Editing a minibinder against a VapC family toxin

The target was a type II toxin-antitoxin system VapC family toxin.

Target sequence: MIGLDTNVVVRYLVQDDPRQSPIASALIEDLTEADPGYLSLVTVVEVYWVLRRAYKVPGARCVEVLNGLLDARELRVERDEVVRSALAECRSGVDFADAVIAELGRAAGCQRTETFDRRAARHHAMHLIDEGAAAPNRPEPAATSSTSSEKTGLASTTAPVHTRTSG

Starting binder: MSENGLQDMPPVTSDPEEIKRRTLRIYAYAKENEMPLKSEIVFYRRAIRHMEKYVKDEELIRRLKEELERVERRYAESQ

This is the structural model for those sequences.
Amino acid sequence: MIGLDTNVVVRYLVQDDPRQSPIASALIEDLTEADPGYLSLVTVVEVYWVLRRAYKVPGARCVEVLNGLLDARELRVERDEVVRSALAECRSGVDFADAVIAELGRAAGCQRTETFDRRAARHHAMHLIDEGAAAPNRPEPAATSSTSSEKTGLASTTAPVHTRTSG
Amino acid sequence: MSENGLQDMPPVTSDPEEIKRRTLRIYAYAKENEMPLKSEIVFYRRAIRHMEKYVKDEELIRRLKEELERVERRYAESQ
């Protein structure tokens, strides 16, 4: 059983690198049910984000692709029951990463997962924090700028990390 | 060659023109550069399946099948 890094899976799925994509495809095609490839939960989430942000793949298409990976007998996915449940929740408008967070929380025995995000709160295990029950007299100066700085720190596809997994 | 369900994975894009563009880019690279014969075979097989399912470009399919036969013959001779 061999592990597959995010970049290998992306090269295989996207077929956009003339050199690496055929190599990734040949490696993946050699997998069998008896000698499968392994996808960690981190890798699955990273593949989702790379497809969404770098390749602008619509969310519904990402769900189809990830379901295809889960259905492959030649792949072993960490916590595949969590991933399947998370993908099912995407049909109701919950984002895949939020659904994974909620499903992992349930599996750990959490009563609920707290969120500020109304979309995430569509997941049955998430609870939208009530910001309006207490007097909203506090200014909100520090929290509003952090989302912009994330964009400057995480250029989405600038690192096809072909060398990071050689450890 | 192993047979697995991963070879039937849908492309990440549903746009036939984008599927074709990516296929032609790799095809052009394979014509200009040496690549491992097994990788080239896998590419042609996958490209043919995608063309037949999603693009329906009969001329490109015919050319890809000709290339596949040529590379498969070379691979068999190298074994």

All structures and effects on binding here were computed by a model, and none was measured.

Candidate 1 changed proline 10 to isoleucine and tyrosine 29 to threonine. The loop proline had grazed the target's Arg61, and the tyrosine, in the first helix, had rested on its Pro18 and Arg19. The model predicted a weaker interface, so the starting design remained the reference. Ile10 reached the target's Arg61, Glu64 and Val65, but Thr29 lost Arg19, and the binder's Asn4 lost its hydrogen bonds to the target backbone. Giving up the aromatic ring may have cost more than the loop gained.

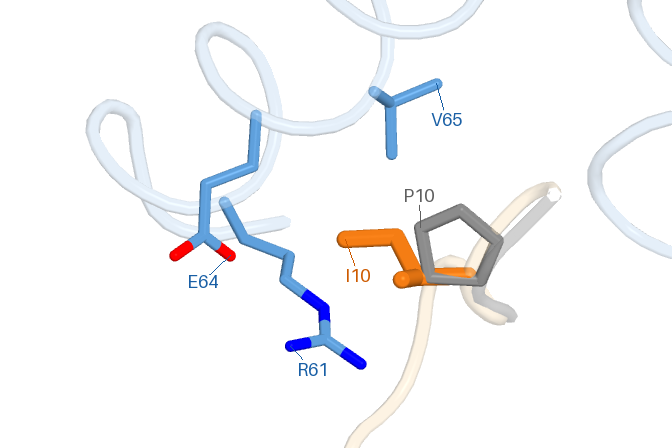
Proline 10 to isoleucine near the target's Arg61, Glu64 and Val65, with the old side chain gray, the new one orange and target residues blue. Dashes in these pictures mark polar contacts in a single prediction; only those that persist from model to model count as bonds in the text.

Candidate 2 changed valine 12 to threonine and serine 39 to alanine. The loop valine had touched the target's Leu13 and Val14, and the serine, in the second helix, its Pro22. The binder bearing these edits outperformed the reference in the prediction and replaced it. Thr12 kept the same neighbours, while Ala39 added the target's Ile23, a nonpolar surface that plausibly suited a methyl group better than a hydroxyl. The binder's Asn4 again lost its hydrogen bonds, which therefore seemed dispensable.

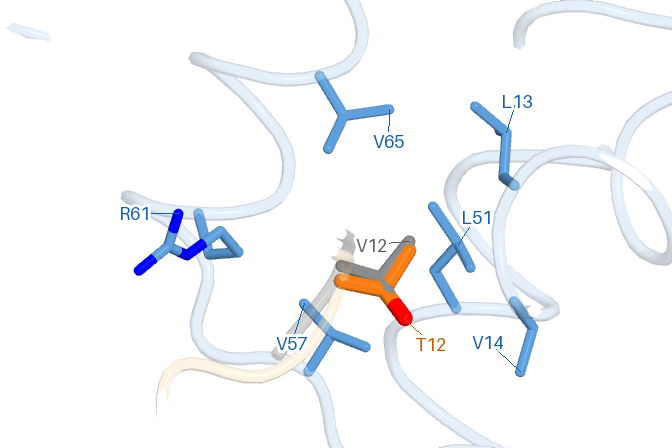
Valine 12 to threonine among the target's Leu13, Val14, Leu51 and Val57.

Candidate 3 changed threonine 12 to isoleucine, arginine 22 to isoleucine, lysine 53 to arginine and lysine 56 to glycine. Thr12 had lain against the target's Leu13 and Val14. Arg22, in the first helix, had hydrogen-bonded to the target's Val14 backbone and touched Gln15 and Asp16, while neither lysine had a steady contact. This variant was a keeper, predicted to bind better, and became the reference. Ile12 met the target's Leu51 and Val57 and made a backbone hydrogen bond to Arg61, Ile22 kept only Gln15, and the other two stayed clear. Better hydrophobic burial at position 12 was a plausible reason, though no edit was isolated.

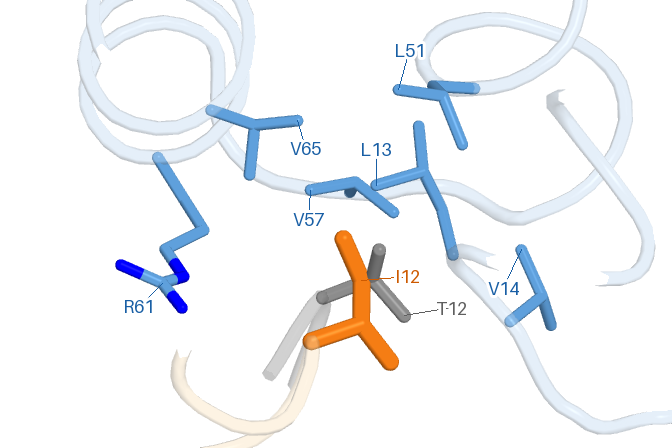
Threonine 12 to isoleucine among the target's Val14, Leu51, Val57 and Arg61.

Candidate 4 changed glycine 5 to glutamate, isoleucine 22 to methionine, isoleucine 26 to valine and phenylalanine 43 to leucine. The loop glycine had made a backbone hydrogen bond to the target's Glu74, and the three helical residues had touched its Gln15, Pro18 and Pro22, respectively. The model predicted a much weaker interface, and the edits were discarded. Glu5 formed a salt bridge with the target's Arg73 but sat near the like charge of Glu74. Met22 and Leu43 kept their partners, while Val26 only skimmed the target's prolines. Repulsion and thinner packing may both have contributed.

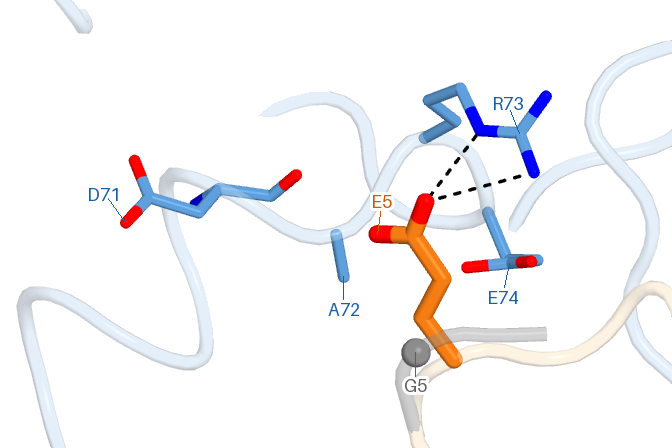
Glycine 5 to glutamate beside the target's Arg73 and Glu74.

Candidate 5 changed glycine 5 to leucine, leucine 6 to isoleucine, phenylalanine 43 to leucine and arginine 49 to asparagine. Gly5 and Phe43 had met the target's Glu74 and Pro22, and Arg49 had formed a salt bridge with its Glu29. Leu6 had nestled among the target's Ile28, Ala72, Glu74 and Leu75, with a backbone hydrogen bond to Tyr12. This binder fell far below the reference in predicted binding. The model could not place it reliably, leaving no new contacts to interpret.

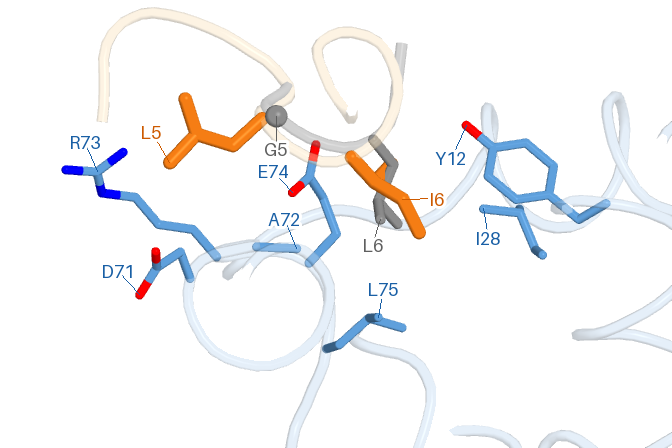
Leucine 6 to isoleucine and glycine 5 to leucine near the target's Tyr12, Ile28, Glu74 and Leu75.

Candidate 6 changed arginine 25 to glutamate and arginine 46 to threonine. Arg25, in the first helix, had hydrogen-bonded to the target's Asp16 backbone and leaned on Pro18, and Arg46, in the second, had touched its Gln15. The variant was dropped, with much worse predicted binding. Glu25 kept Pro18 but lost the hydrogen bond, which a carboxylate cannot donate, and Thr46 made no steady contact. Either loss could have mattered.

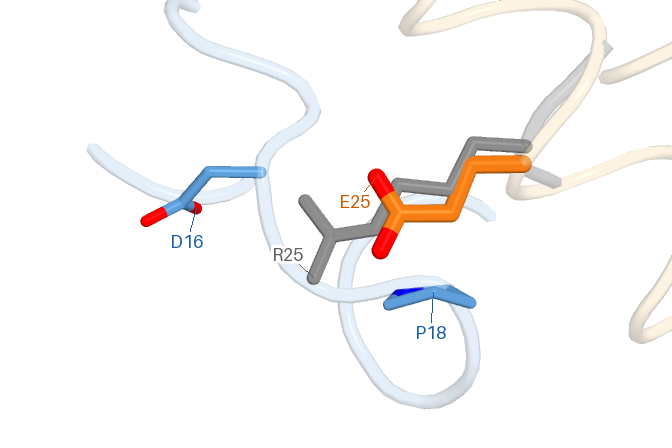
Arginine 25 to glutamate beside the target's Asp16 and Pro18.

Candidate 7 changed proline 36 to arginine and valine 42 to lysine. The loop proline had touched the target's Ile23, and the valine, in the second helix, had sat against its Ser25, Ala26 and Glu29. The model predicted a greatly weakened interface and gave no trustworthy binding position. Long charged side chains may have fitted poorly where compact nonpolar ones had lain against the target's helix.

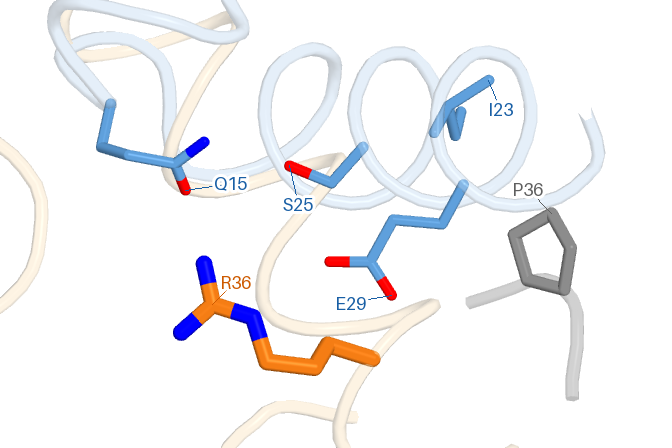
Proline 36 to arginine, laid onto the earlier design's pose, with the target's Gln15, Ile23, Ser25 and Glu29.

Candidate 8 changed methionine 1 to glutamine, glutamate 3 to proline, proline 36 to lysine and phenylalanine 43 to tyrosine. Met1 had lacked a steady partner, Glu3 had brushed the target's Arg73, and Pro36 and Phe43 had covered its Ile23 and Pro22. The binder bearing these edits was predicted to underperform the reference badly, and its placement was uncertain. Added polarity over that nonpolar patch was one possible cause.

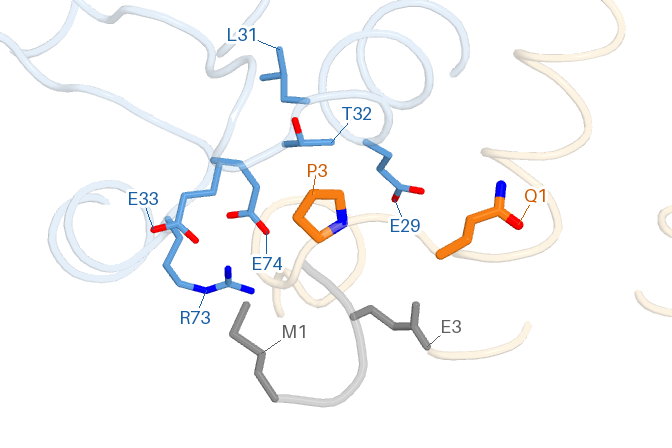
Methionine 1 to glutamine and glutamate 3 to proline, laid onto the earlier design's pose, near the target's Glu29, Arg73 and Glu74.

Candidate 9 changed only leucine 6 to asparagine. The leucine had filled the space among the target's Ile28, Ala72, Glu74 and Leu75, with its backbone bonded to Tyr12. The variant was set aside because it was predicted to bind worse. Asn6 retained just a glancing contact with the target's Glu74. A polar amide probably could not replace leucine in this largely hydrophobic pocket.

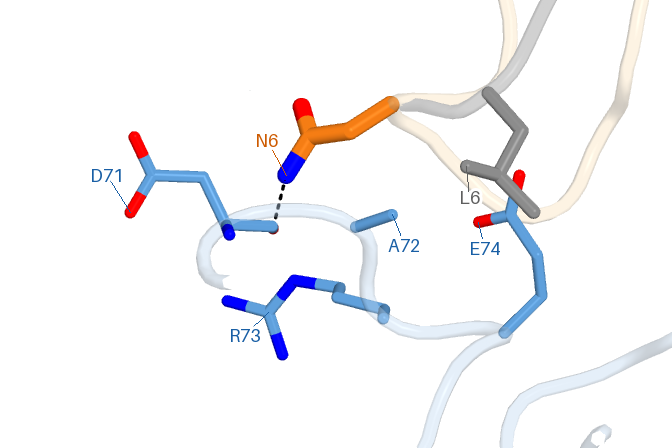
Leucine 6 to asparagine, with the old binder laid onto the new pose, near the target's Ala72, Arg73 and Glu74.

Candidate 10 changed isoleucine 12 to arginine and valine 42 to glutamine. Ile12 had touched the target's Leu51 and Val57 and bonded to Arg61 through the backbone, while Val42 had met its Ser25, Ala26 and Glu29. The model predicted a far weaker interface and could not settle on an arrangement. Arginine would have brought charge into a hydrophobic patch near the target's own Arg61, although Gln42 may have shared the blame.

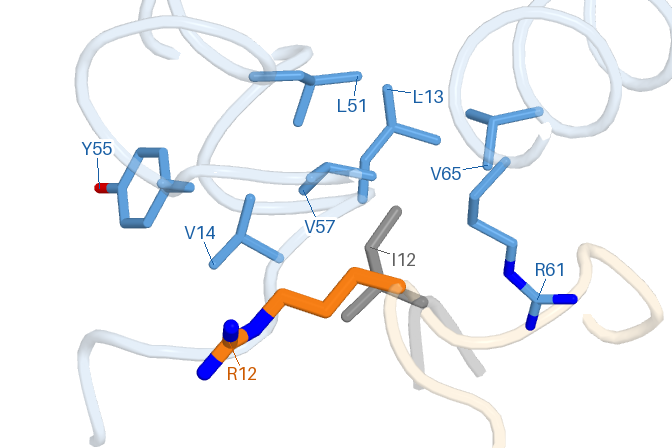
Isoleucine 12 to arginine among the target's Leu51, Val57 and Arg61.

Candidate 11 changed only isoleucine 26 to leucine, where the first helix had rested on the target's Pro18. This binder trailed the reference by a wide predicted margin. Leu26 still touched Pro18, but the binder's Arg25 no longer did, and its Ile12 gained the target's Leu13. These small shifts did not explain so large a loss, though the altered branching may have disturbed a close fit.

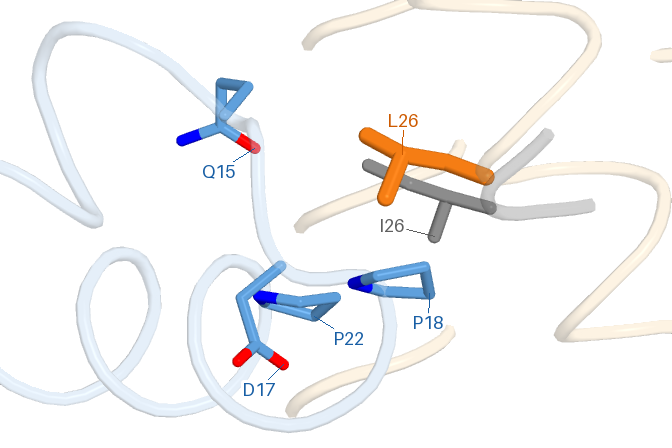
Isoleucine 26 to leucine beside the target's Gln15, Pro18 and Pro22.

Candidate 12 changed glutamate 3 to aspartate and isoleucine 26 to valine. Glu3 had grazed the target's Arg73, and Ile26 had touched its Pro18. The variant was dropped for worse predicted binding. Asp3 brushed the target's Glu74 instead, and Val26 touched both Pro18 and Pro22. The contacts gave no clear explanation, but valine may have filled the space less well.

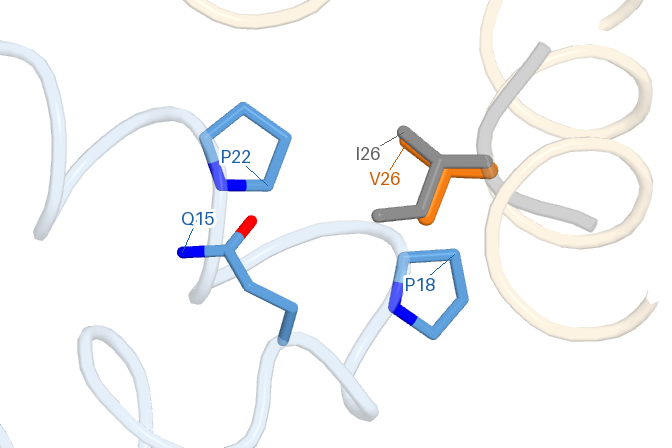
Isoleucine 26 to valine near the target's Gln15, Pro18 and Pro22.

Candidate 13 changed only glutamate 72 to arginine, at a position in the third helix with no steady target contact. The model predicted a stronger interface, and this became the reference. Arg72 also stayed off the target, but the binder's Arg45 and Arg46 formed salt bridges with the target's Glu29. Meanwhile the binder's Arg46 left the target's Gln15, and Leu6 left Glu74. The benefit was presumably indirect, perhaps through rearranged charged side chains.

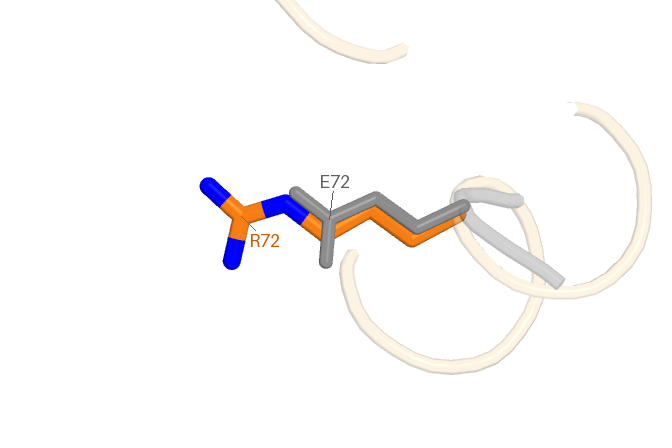
Glutamate 72 to arginine, with no target residue close enough to draw.

Candidate 14 changed leucine 6 to valine and phenylalanine 43 to arginine. Leu6 had occupied the pocket of the target's Ile28, Ala72 and Leu75, and Phe43 had covered its Pro22. The binder bearing both was predicted to do far worse than the reference and could not be positioned with confidence. Valine may have underfilled the pocket, and arginine replaced a ring well suited to stacking on proline.

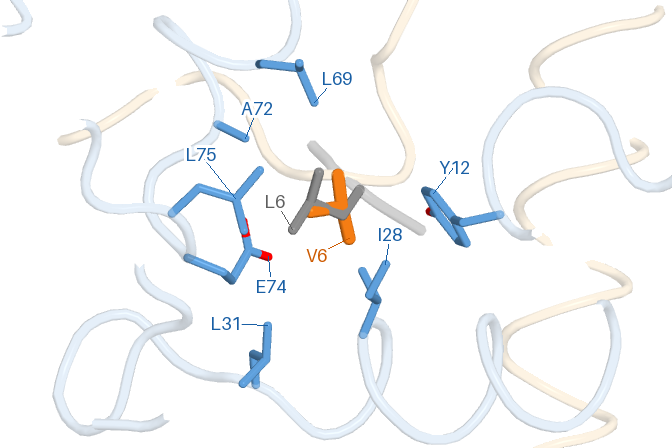
Leucine 6 to valine among the target's Tyr12, Ile28, Ala72 and Leu75.

Candidate 15 changed arginine 25 to alanine and valine 42 to isoleucine. Arg25 had engaged the target's Asp16 backbone and Pro18, and Val42 its Ser25 and Ala26. The variant was rejected, with much worse predicted binding. Ala25 lost the hydrogen bond and scarcely reached Pro18. Ile42 added the target's Glu29, whose salt bridges to the binder's Arg45 and Arg46 disappeared. Either the missing arginine or crowding by isoleucine could have been responsible.

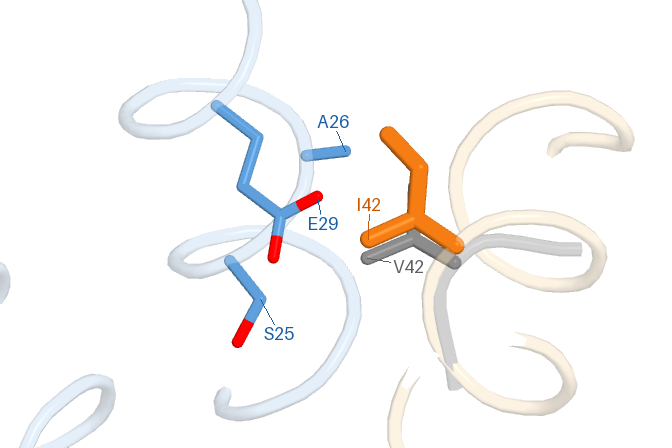
Valine 42 to isoleucine against the target's Ser25, Ala26 and Glu29.

Candidate 16 changed glycine 5 to proline, methionine 9 to glutamine, isoleucine 12 to asparagine and arginine 25 to lysine. Gly5 had skimmed the target's Glu74, and Met9 had lain among its Tyr12, Val65, Gly68 and Leu69. Ile12 had met the target's Val14, Val57 and Arg61, and Arg25 its Asp16 and Pro18. The model predicted a much weaker interface, with no dependable placement. Making two hydrophobic loop residues polar was a plausible cause, inseparable from the other edits.

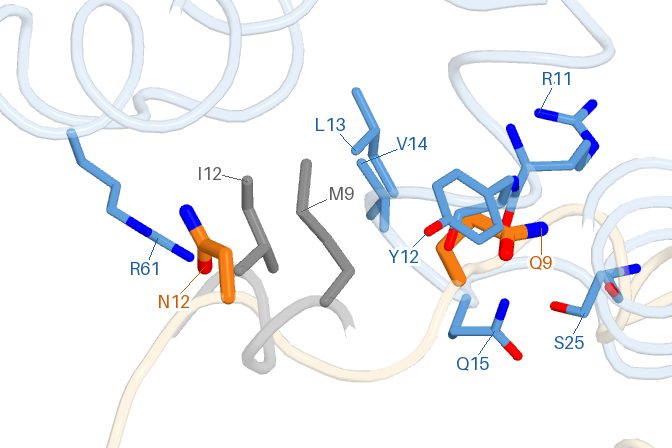
Isoleucine 12 to asparagine and methionine 9 to glutamine, laid onto the earlier design's pose, near the target's Tyr12, Val14 and Arg61.

Candidate 17 changed only isoleucine 26 to glutamate, at the contact with the target's Pro18. This binder greatly underperformed the reference in the prediction. Glu26 touched the target's Pro18 and Pro22, but their rings offered its charge no partner. Together with the leucine and valine results, this suggested a need for both nonpolar character and isoleucine's particular shape.

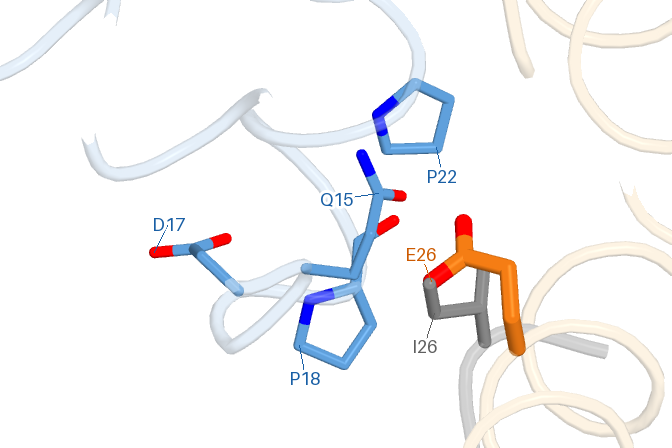
Isoleucine 26 to glutamate near the target's Asp17, Pro18 and Pro22.

Candidate 18 changed only arginine 63 to glutamate, at a third-helix position without a steady target partner. The variant brought no clear predicted gain or loss, and the reference stayed. Glu63 likewise made no steady contact, which probably explained why the charge reversal was tolerated.

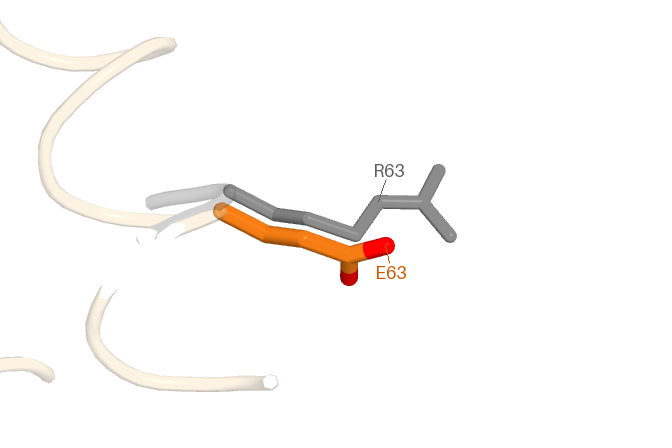
Arginine 63 to glutamate, with no target residue near enough to draw.

Candidate 13 was the best design overall, with a confidently modelled interface and far better predicted binding than the start. It carried Ile12, Ile22, Ala39, Arg53, Gly56 and Arg72.

Final binder: MSENGLQDMPPITSDPEEIKRITLRIYAYAKENEMPLKAEIVFYRRAIRHMERYVGDEELIRRLKEELERVRRRYAESQ

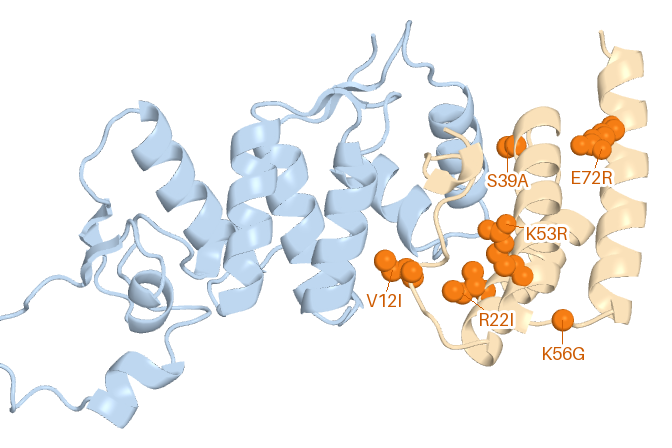
The final complex, with the target pale blue, the binder pale orange and side chains that differ from the start as orange spheres.

The predictions favored a binder whose opening loop supplied hydrophobic anchors: Leu6 against the target's Ile28, Ala72 and Leu75, Met9 against its Val65 and Leu69, and Ile12 against its Val14 and Val57. In the first helix they favored Ile26 and Tyr29 over the target's Pro18, with Arg25 donating a hydrogen bond to its Asp16 backbone. The binder's Met35, Pro36, Ala39 and Phe43 gave nonpolar cover to the target's Pro22 and Ile23, and a compact Val42 suited its Ser25 and Ala26. The binder's Lys38 paired with the target's Asp30, and its Arg45 and Arg46 with Glu29.

Single edits gave the clearest evidence, favoring leucine over asparagine at binder position 6, isoleucine over leucine or glutamate at 26, and arginine over glutamate at 72. The other preferences rested on grouped edits or modelled contacts alone. Overall, the predictions argued against putting charges or amides on the nonpolar patches, replacing the binder's Arg25, or assuming that a similar hydrophobic side chain would fit equally well.